# Minibinder swaps against a Nocardioides PhoP family regulator

The target was a PhoP family transcriptional regulator from Nocardioides.

Target sequence: MLKVQDVRLDPHERKVWRGDREIRLSRKEFDLLHALMARAGLVVTRAELMEDVWDTTFWTSSKTIDVHLGWLRRKLDDDPRKPRLITTLRGHGLRFETSAETT

Starting minibinder: MSKKEELKELFEKIKEVAEKGGDEAELKLLLAEFLVVFYFFEDEVDNDDPDLKEIMKLMSDNAELFDSLFDKHFKKNIEKLFKLHDEYEKEKNQ

Predicted structure:
Amino acid sequence: MLKVQDVRLDPHERKVWRGDREIRLSRKEFDLLHALMARAGLVVTRAELMEDVWDTTFWTSSKTIDVHLGWLRRKLDDDPRKPRLITTLRGHGLRFETSAETT
Amino acid sequence: MSKKEELKELFEKIKEVAEKGGDEAELKLLLAEFLVVFYFFEDEVDNDDPDLKEIMKLMSDNAELFDSLFDKHFKKNIEKLFKLHDEYEKEKNQ
């Protein structure tokens, strides 16, 4: 069981909650969230995500990640303009934040 | 028609419309449909599925066009894709 902020992820049962609410994810959305939460606080590169989630090293476009990230943020209720869970670091990758605020 | 065939036809239509200096509203709708169909296809099959690999290669071989259209139409307006996804999901479950 991974838990970061109020998000819990069970890798064995492939279930996710935000607070008390279970969130239904597609297989790619779950794998994307799992890859980020397993490395919470660290930047995961787009190349690492393509390999880990899509099993490909030849895919250079980050747009499929952006589509799935969009769905994931919507389902987690994470505002893409002021994200508290998942931050995009342009040119580097994605990070699941360990805290919604510094204070 | 298989999902692979549908995706290939959609992408060829996108290329045709783009080459003709086509209507941006039409390109946006075609790309949205492609993305939605691809989203469902990815959920139906494993990553080693040969049809999925063929579509991913098609997208990779045409990445400049694909990325340009995505950035133009959805980078700042991803919510329209969510709406189309919701409509598609509703039709699939009926």

All structures and binding outcomes here were computed, and none was tested experimentally.

## Step 1: N47A

Binder N47, in the loop after helix 2, hydrogen-bonded to target K28, D55 and the V53 backbone, and lay against W54. N47A was expected to weaken the complex. No reliable pose emerged, probably because alanine cannot supply the amide's hydrogen bonds. The starting sequence remained the working design.

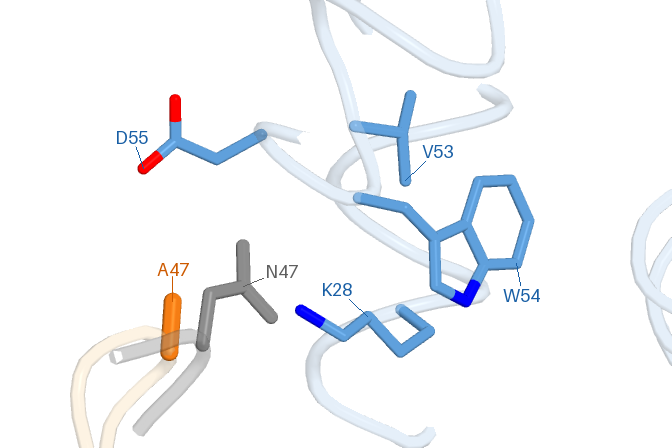
N47A near target K28, V53, W54 and D55, with the old side chain gray, the new one orange and target residues blue. The close-ups each come from a single predicted structure, whose polar contacts are dashed; only those that persist from model to model count as bonds in the text.

## Step 2: D43R and F82T

Binder D43 in helix 2 touched target S26 and hydrogen-bonded to the R27 backbone, while F82 in helix 4 covered target G70, W71 and R74. Predicted binding fell far below the working design's, and the placement became uncertain. Arginine may have repelled target R27, or threonine may have been too small to replace the ring.

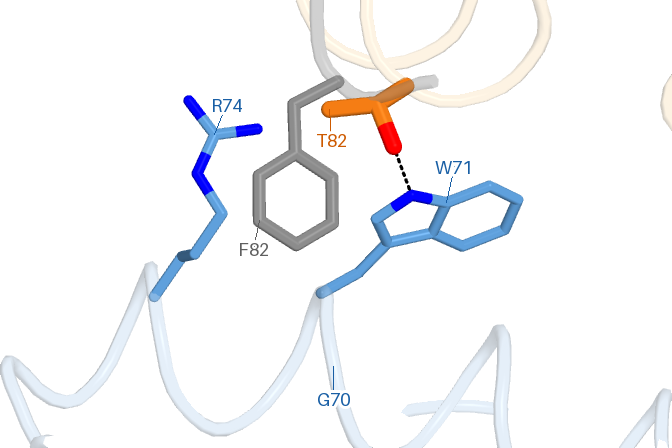
F82T beside target G70, W71 and R74.

## Step 3: L35P, D67E and L81I

Binder L35 in helix 2 had no consistent contact. D67 in helix 3 hydrogen-bonded to target S61 and touched K63, and L81 in helix 4 grazed target V67 and W71. All told, the variant was predicted to bind much more weakly, with no dependable pose. Proline tends to break helices, making L35P a suspect, though it was not tested alone.

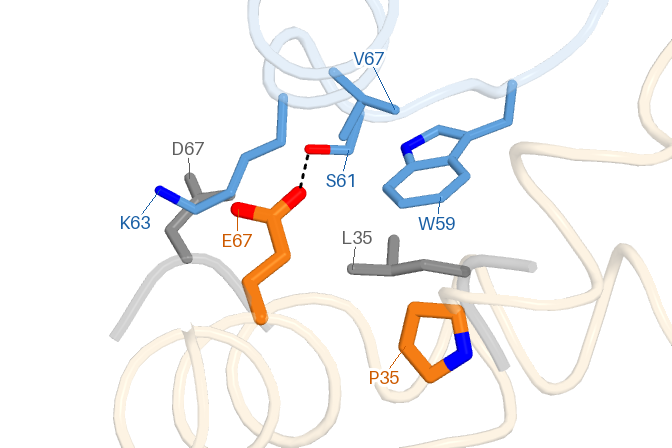
D67E and L35P with target W59, S61, K63 and V67.

## Step 4: E42Q, D46F and F82Y

Binder E42 in helix 2 lay against target K28 and hydrogen-bonded to W54 and H68. Loop residue D46 formed a salt bridge with target R27, and F82 covered target G70, W71 and R74. The swaps seemed to hurt modelled binding badly, leaving the pose unresolved. Phenylalanine cannot keep the salt bridge, but the other swaps may also have contributed.

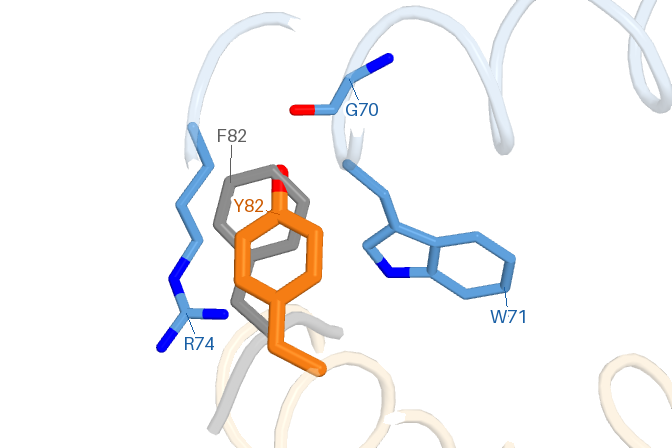
F82Y beside target G70, W71 and R74.

## Step 5: E42A, V45D and N47D

Binder E42 and N47 both met target K28 and W54, and loop residue V45 hydrogen-bonded through its backbone to target R27. Predicted binding worsened sharply, and no trustworthy pose was found. Alanine cannot make E42's hydrogen bonds, and D47 could have repelled target D55.

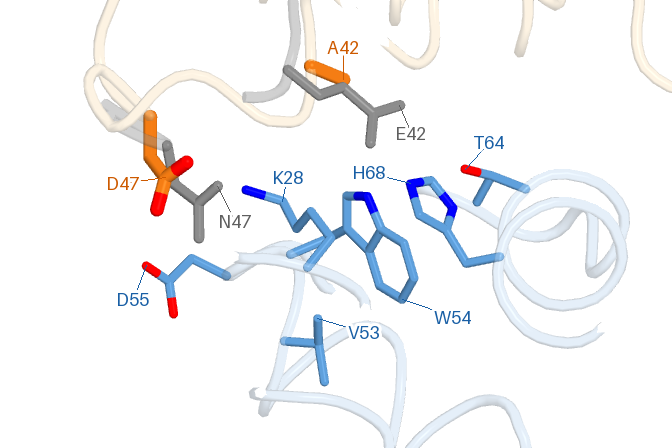
N47D and E42A, overlaid on the earlier pose, with target K28, V53, W54, D55, T64 and H68.

## Step 6: E42Q, K57R and I78M

Binder E42 hydrogen-bonded to target W54 and H68, K57 in helix 3 brushed target F58, and I78 in helix 4 had no stable contact. The swaps were expected to strengthen the complex, and this became the working design.

Q42 kept target K28 and W54 but traded H68 for T64, while R57 made no lasting contact. M78 reached target V67 and G70, and binder L35 also settled against V67. Methionine's longer, flexible side chain plausibly filled out this nonpolar patch, although its effect was not isolated.

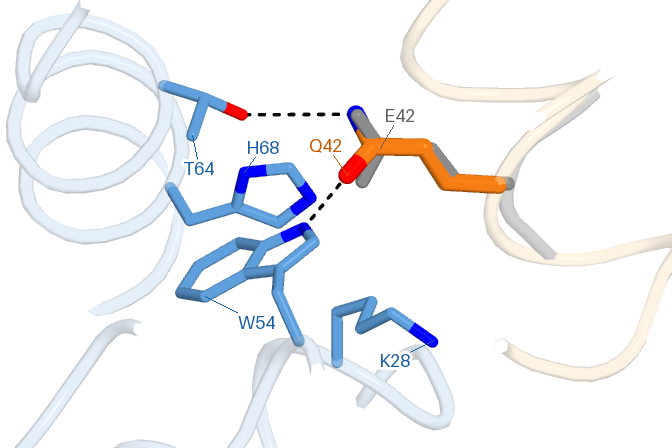
E42Q among target K28, W54, T64 and H68.

## Step 7: N47D, S60A and A63V

Binder N47 hydrogen-bonded to target K28 and the V53 backbone. In helix 3, S60 touched target F58 and bonded to the T60 backbone, while A63 skimmed target S61. Computed binding dropped steeply, and the pose was unreliable. As in step 5, aspartate may have failed because it cannot donate a hydrogen bond as asparagine does, but again other swaps came with it.

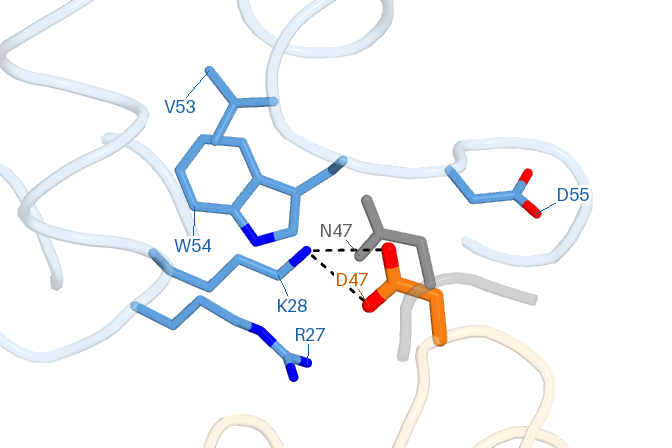
N47D near target R27, K28, V53, W54 and D55.

## Step 8: Y39M and S60T

Binder Y39 in helix 2 hydrogen-bonded to target E29 and rested against H68 and W71, while S60 met target F58 and T60. Overall, the variant was predicted to bind far more weakly, without a credible pose. Losing tyrosine's ring and hydroxyl could explain this, as could a branched residue at binder position 60.

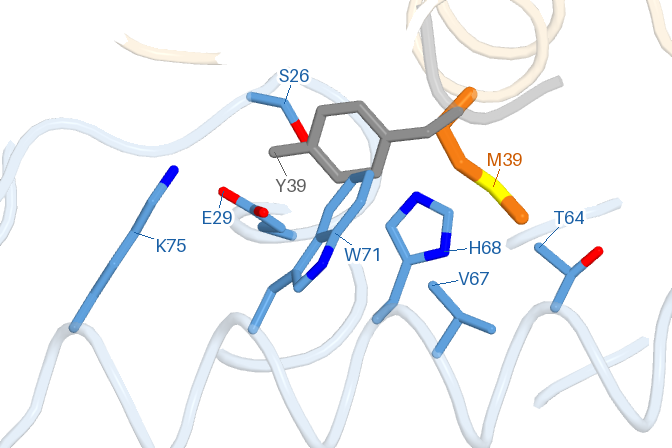
Y39M with target S26, E29, T64, V67, H68, W71 and K75.

## Step 9: Q42I and F70N

Binder Q42 hydrogen-bonded to target W54 and T64, and F70 in helix 3 lay across target K63, D66 and V67. The pair appeared very damaging to predicted binding, and the binder could not be placed with confidence. Isoleucine lacks a polar tip and asparagine lacks a broad ring, so either could have been responsible.

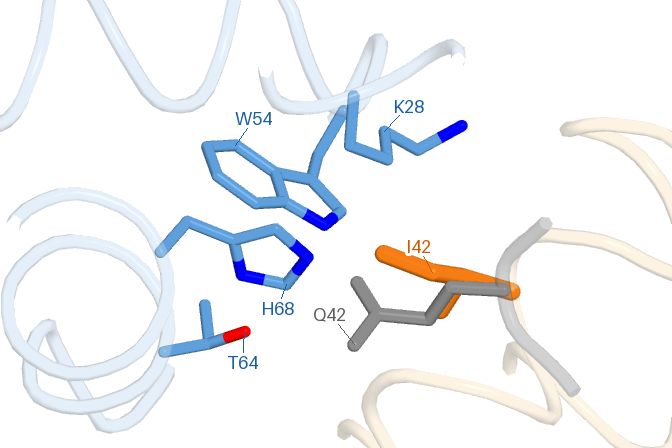
Q42I, overlaid on the earlier pose, with target K28, W54, T64 and H68.

## Step 10: Q42E

Binder Q42 sat against target K28, bonded to W54 and T64. Predicted binding improved with Q42E, which joined K57R and I78M in the working design.

Glutamate regained the hydrogen bond to target H68 in place of T64, and its charge probably suited nearby K28. Binder Y39 shifted from target H68 toward S26, and binder H85 lost a hydrogen bond to target W71. The reversal implied that step 6's gain had come from K57R, I78M or both.

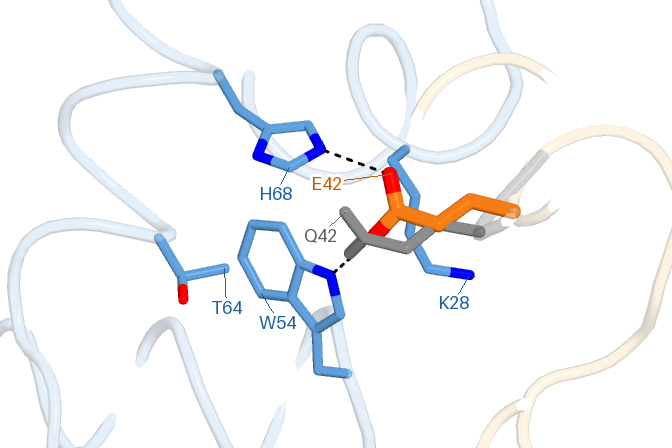
Q42E among target K28, W54, T64 and H68.

## Step 11: E44Q, R57K and L81D

Binder E44 in helix 2 grazed target R27, R57 now touched target F58, and L81 rested on target W71. The swaps were expected to weaken the complex greatly.

Q44 still grazed R27, but K57 and D81 held no regular contacts, and binder M78 lost target V67. Putting a charge beside a nonpolar patch was the likeliest cause, though L81D was not tested separately.

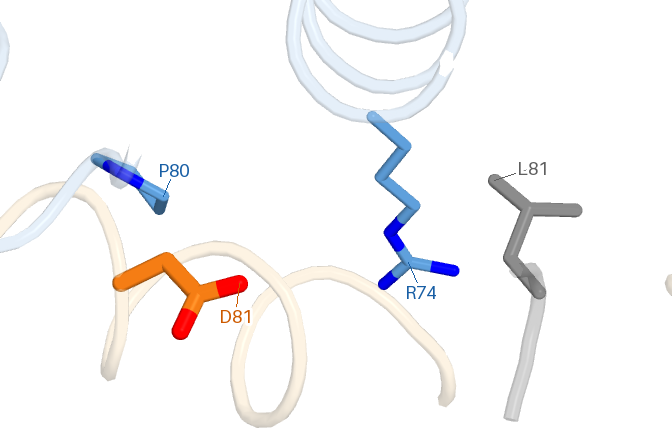
L81D near target R74 and P80, with the old binder overlaid on the new pose.

## Step 12: S60G and F70Y

Binder S60 touched target F58, and F70 spanned target K63, D66 and V67. Modelled binding went up, and both swaps entered the working design.

G60 only brushed target W59, while Y70 kept the same partners. Tyrosine may suit this partly charged surface, and glycine may have eased crowding, but the contacts did not explain the gain or assign it to either swap.

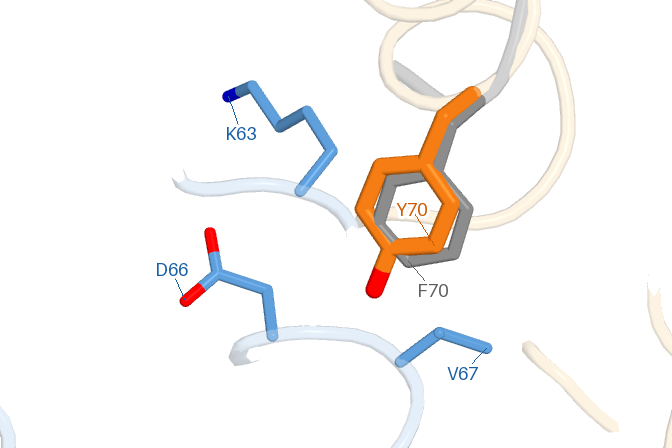
F70Y against target K63, D66 and V67.

## Step 13: M59D

Binder M59 in helix 3 made only glancing contact with target T64. The M59D variant was predicted to bind much more weakly.

D59 touched target S61 and formed a salt bridge with K63, as binder D67 now also did. However, binder Y39 lost target S26 and K75, and binder D43 lost a salt bridge with target R27. The new charge may have pulled the binder off its helix 2 contacts.

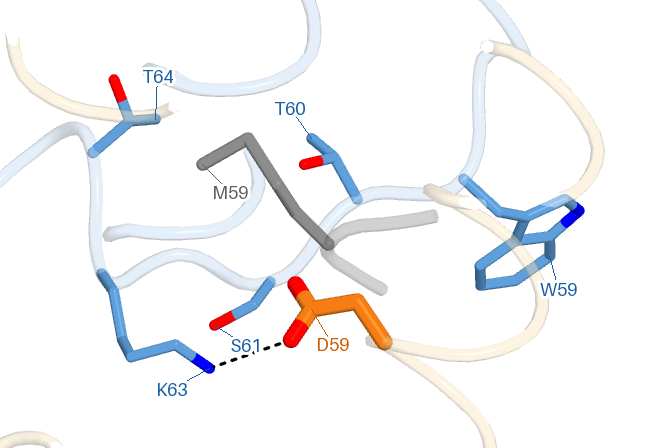
M59D near target W59, T60, S61, K63 and T64.

## Step 14: L35F, D46G and L81I

Binder L35 touched target V67, D46 paired with target R27, and L81 rested on target W71. These swaps seemed to hurt computed binding severely.

F35 and I81 kept their partners, but G46 hardly reached R27. Binder M78 lost target V67, and binder D48 came close to the like-charged target D55. Losing the salt bridge and loosening the loop offered a plausible explanation.

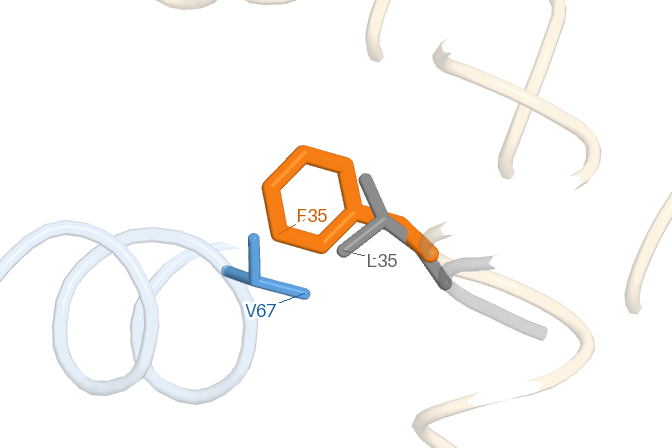
L35F beside target V67.

## Step 15: L35F

Binder L35 lay against target V67. Predicted binding held about level with L35F alone, and the swap was not kept. The ring reached both V67 and W71 of the target, so there was apparently room for it, but the added contact brought no clear benefit.

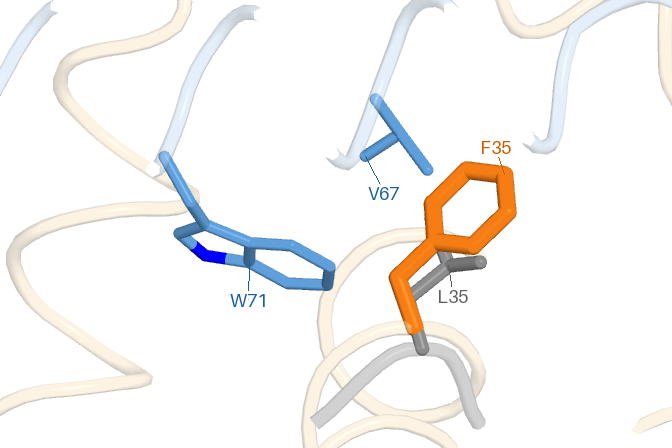
L35F beside target V67 and W71.

## Step 16: L58M and L81I

Binder L58 in helix 3 had no persistent contact, and L81 touched target W71. The pair was expected to leave the complex essentially unchanged, and was not kept. M58 stayed off the interface, and I81 preserved the nonpolar contact. Together with step 15, this pointed to D46G as the main liability in step 14.

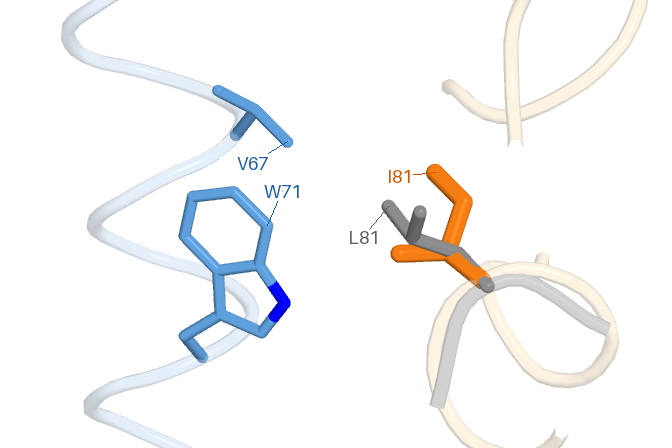
L81I beside target V67 and W71.

## The final design

The best design came from step 12 and carried K57R, S60G, F70Y and I78M. It was predicted to bind far better than the start, with a confidently modelled interface.

Final sequence: MSKKEELKELFEKIKEVAEKGGDEAELKLLLAEFLVVFYFFEDEVDNDDPDLKEIMRLMGDNAELFDSLYDKHFKKNMEKLFKLHDEYEKEKNQ

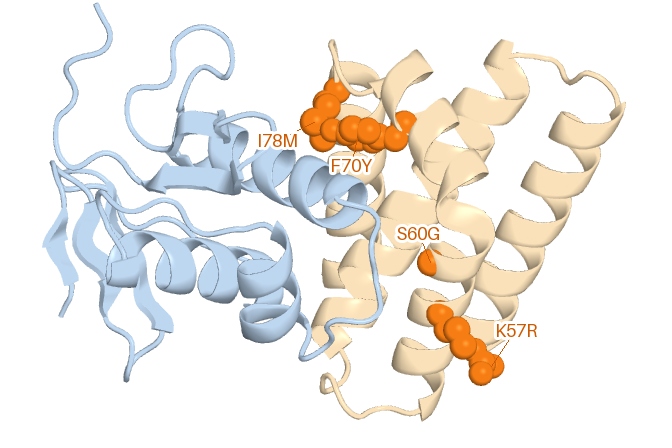
The final complex, with the target pale blue, the binder pale orange and side chains differing from the start as orange spheres.

## What the target wants

The predictions favored a polar, largely acidic edge on the binder: E42 against target K28, W54 and H68, D43 and D46 against target R27, and the N47 amide linking target K28, V53 and D55. Single swaps supported E42 and N47 most directly.

They also favored large aromatic or nonpolar side chains over target V67, G70 and W71, supplied by binder L35, Y39, Y70, M78, L81 and F82, with Y39 also bonding to target E29 and K75. Binder D71 and D86 flanked this patch, pairing with target K63 and R74. Binder positions 35 and 81 tolerated phenylalanine and isoleucine, respectively.

The models argued against aspartate at binder position 59, despite its new salt bridge, and against alanine at 47. Less certainly, because the swaps came in groups, they disfavored losing the acids at 43 and 46, aspartate at 47 or 81, proline in helix 2, and removing the rings at 39, 70 or 82.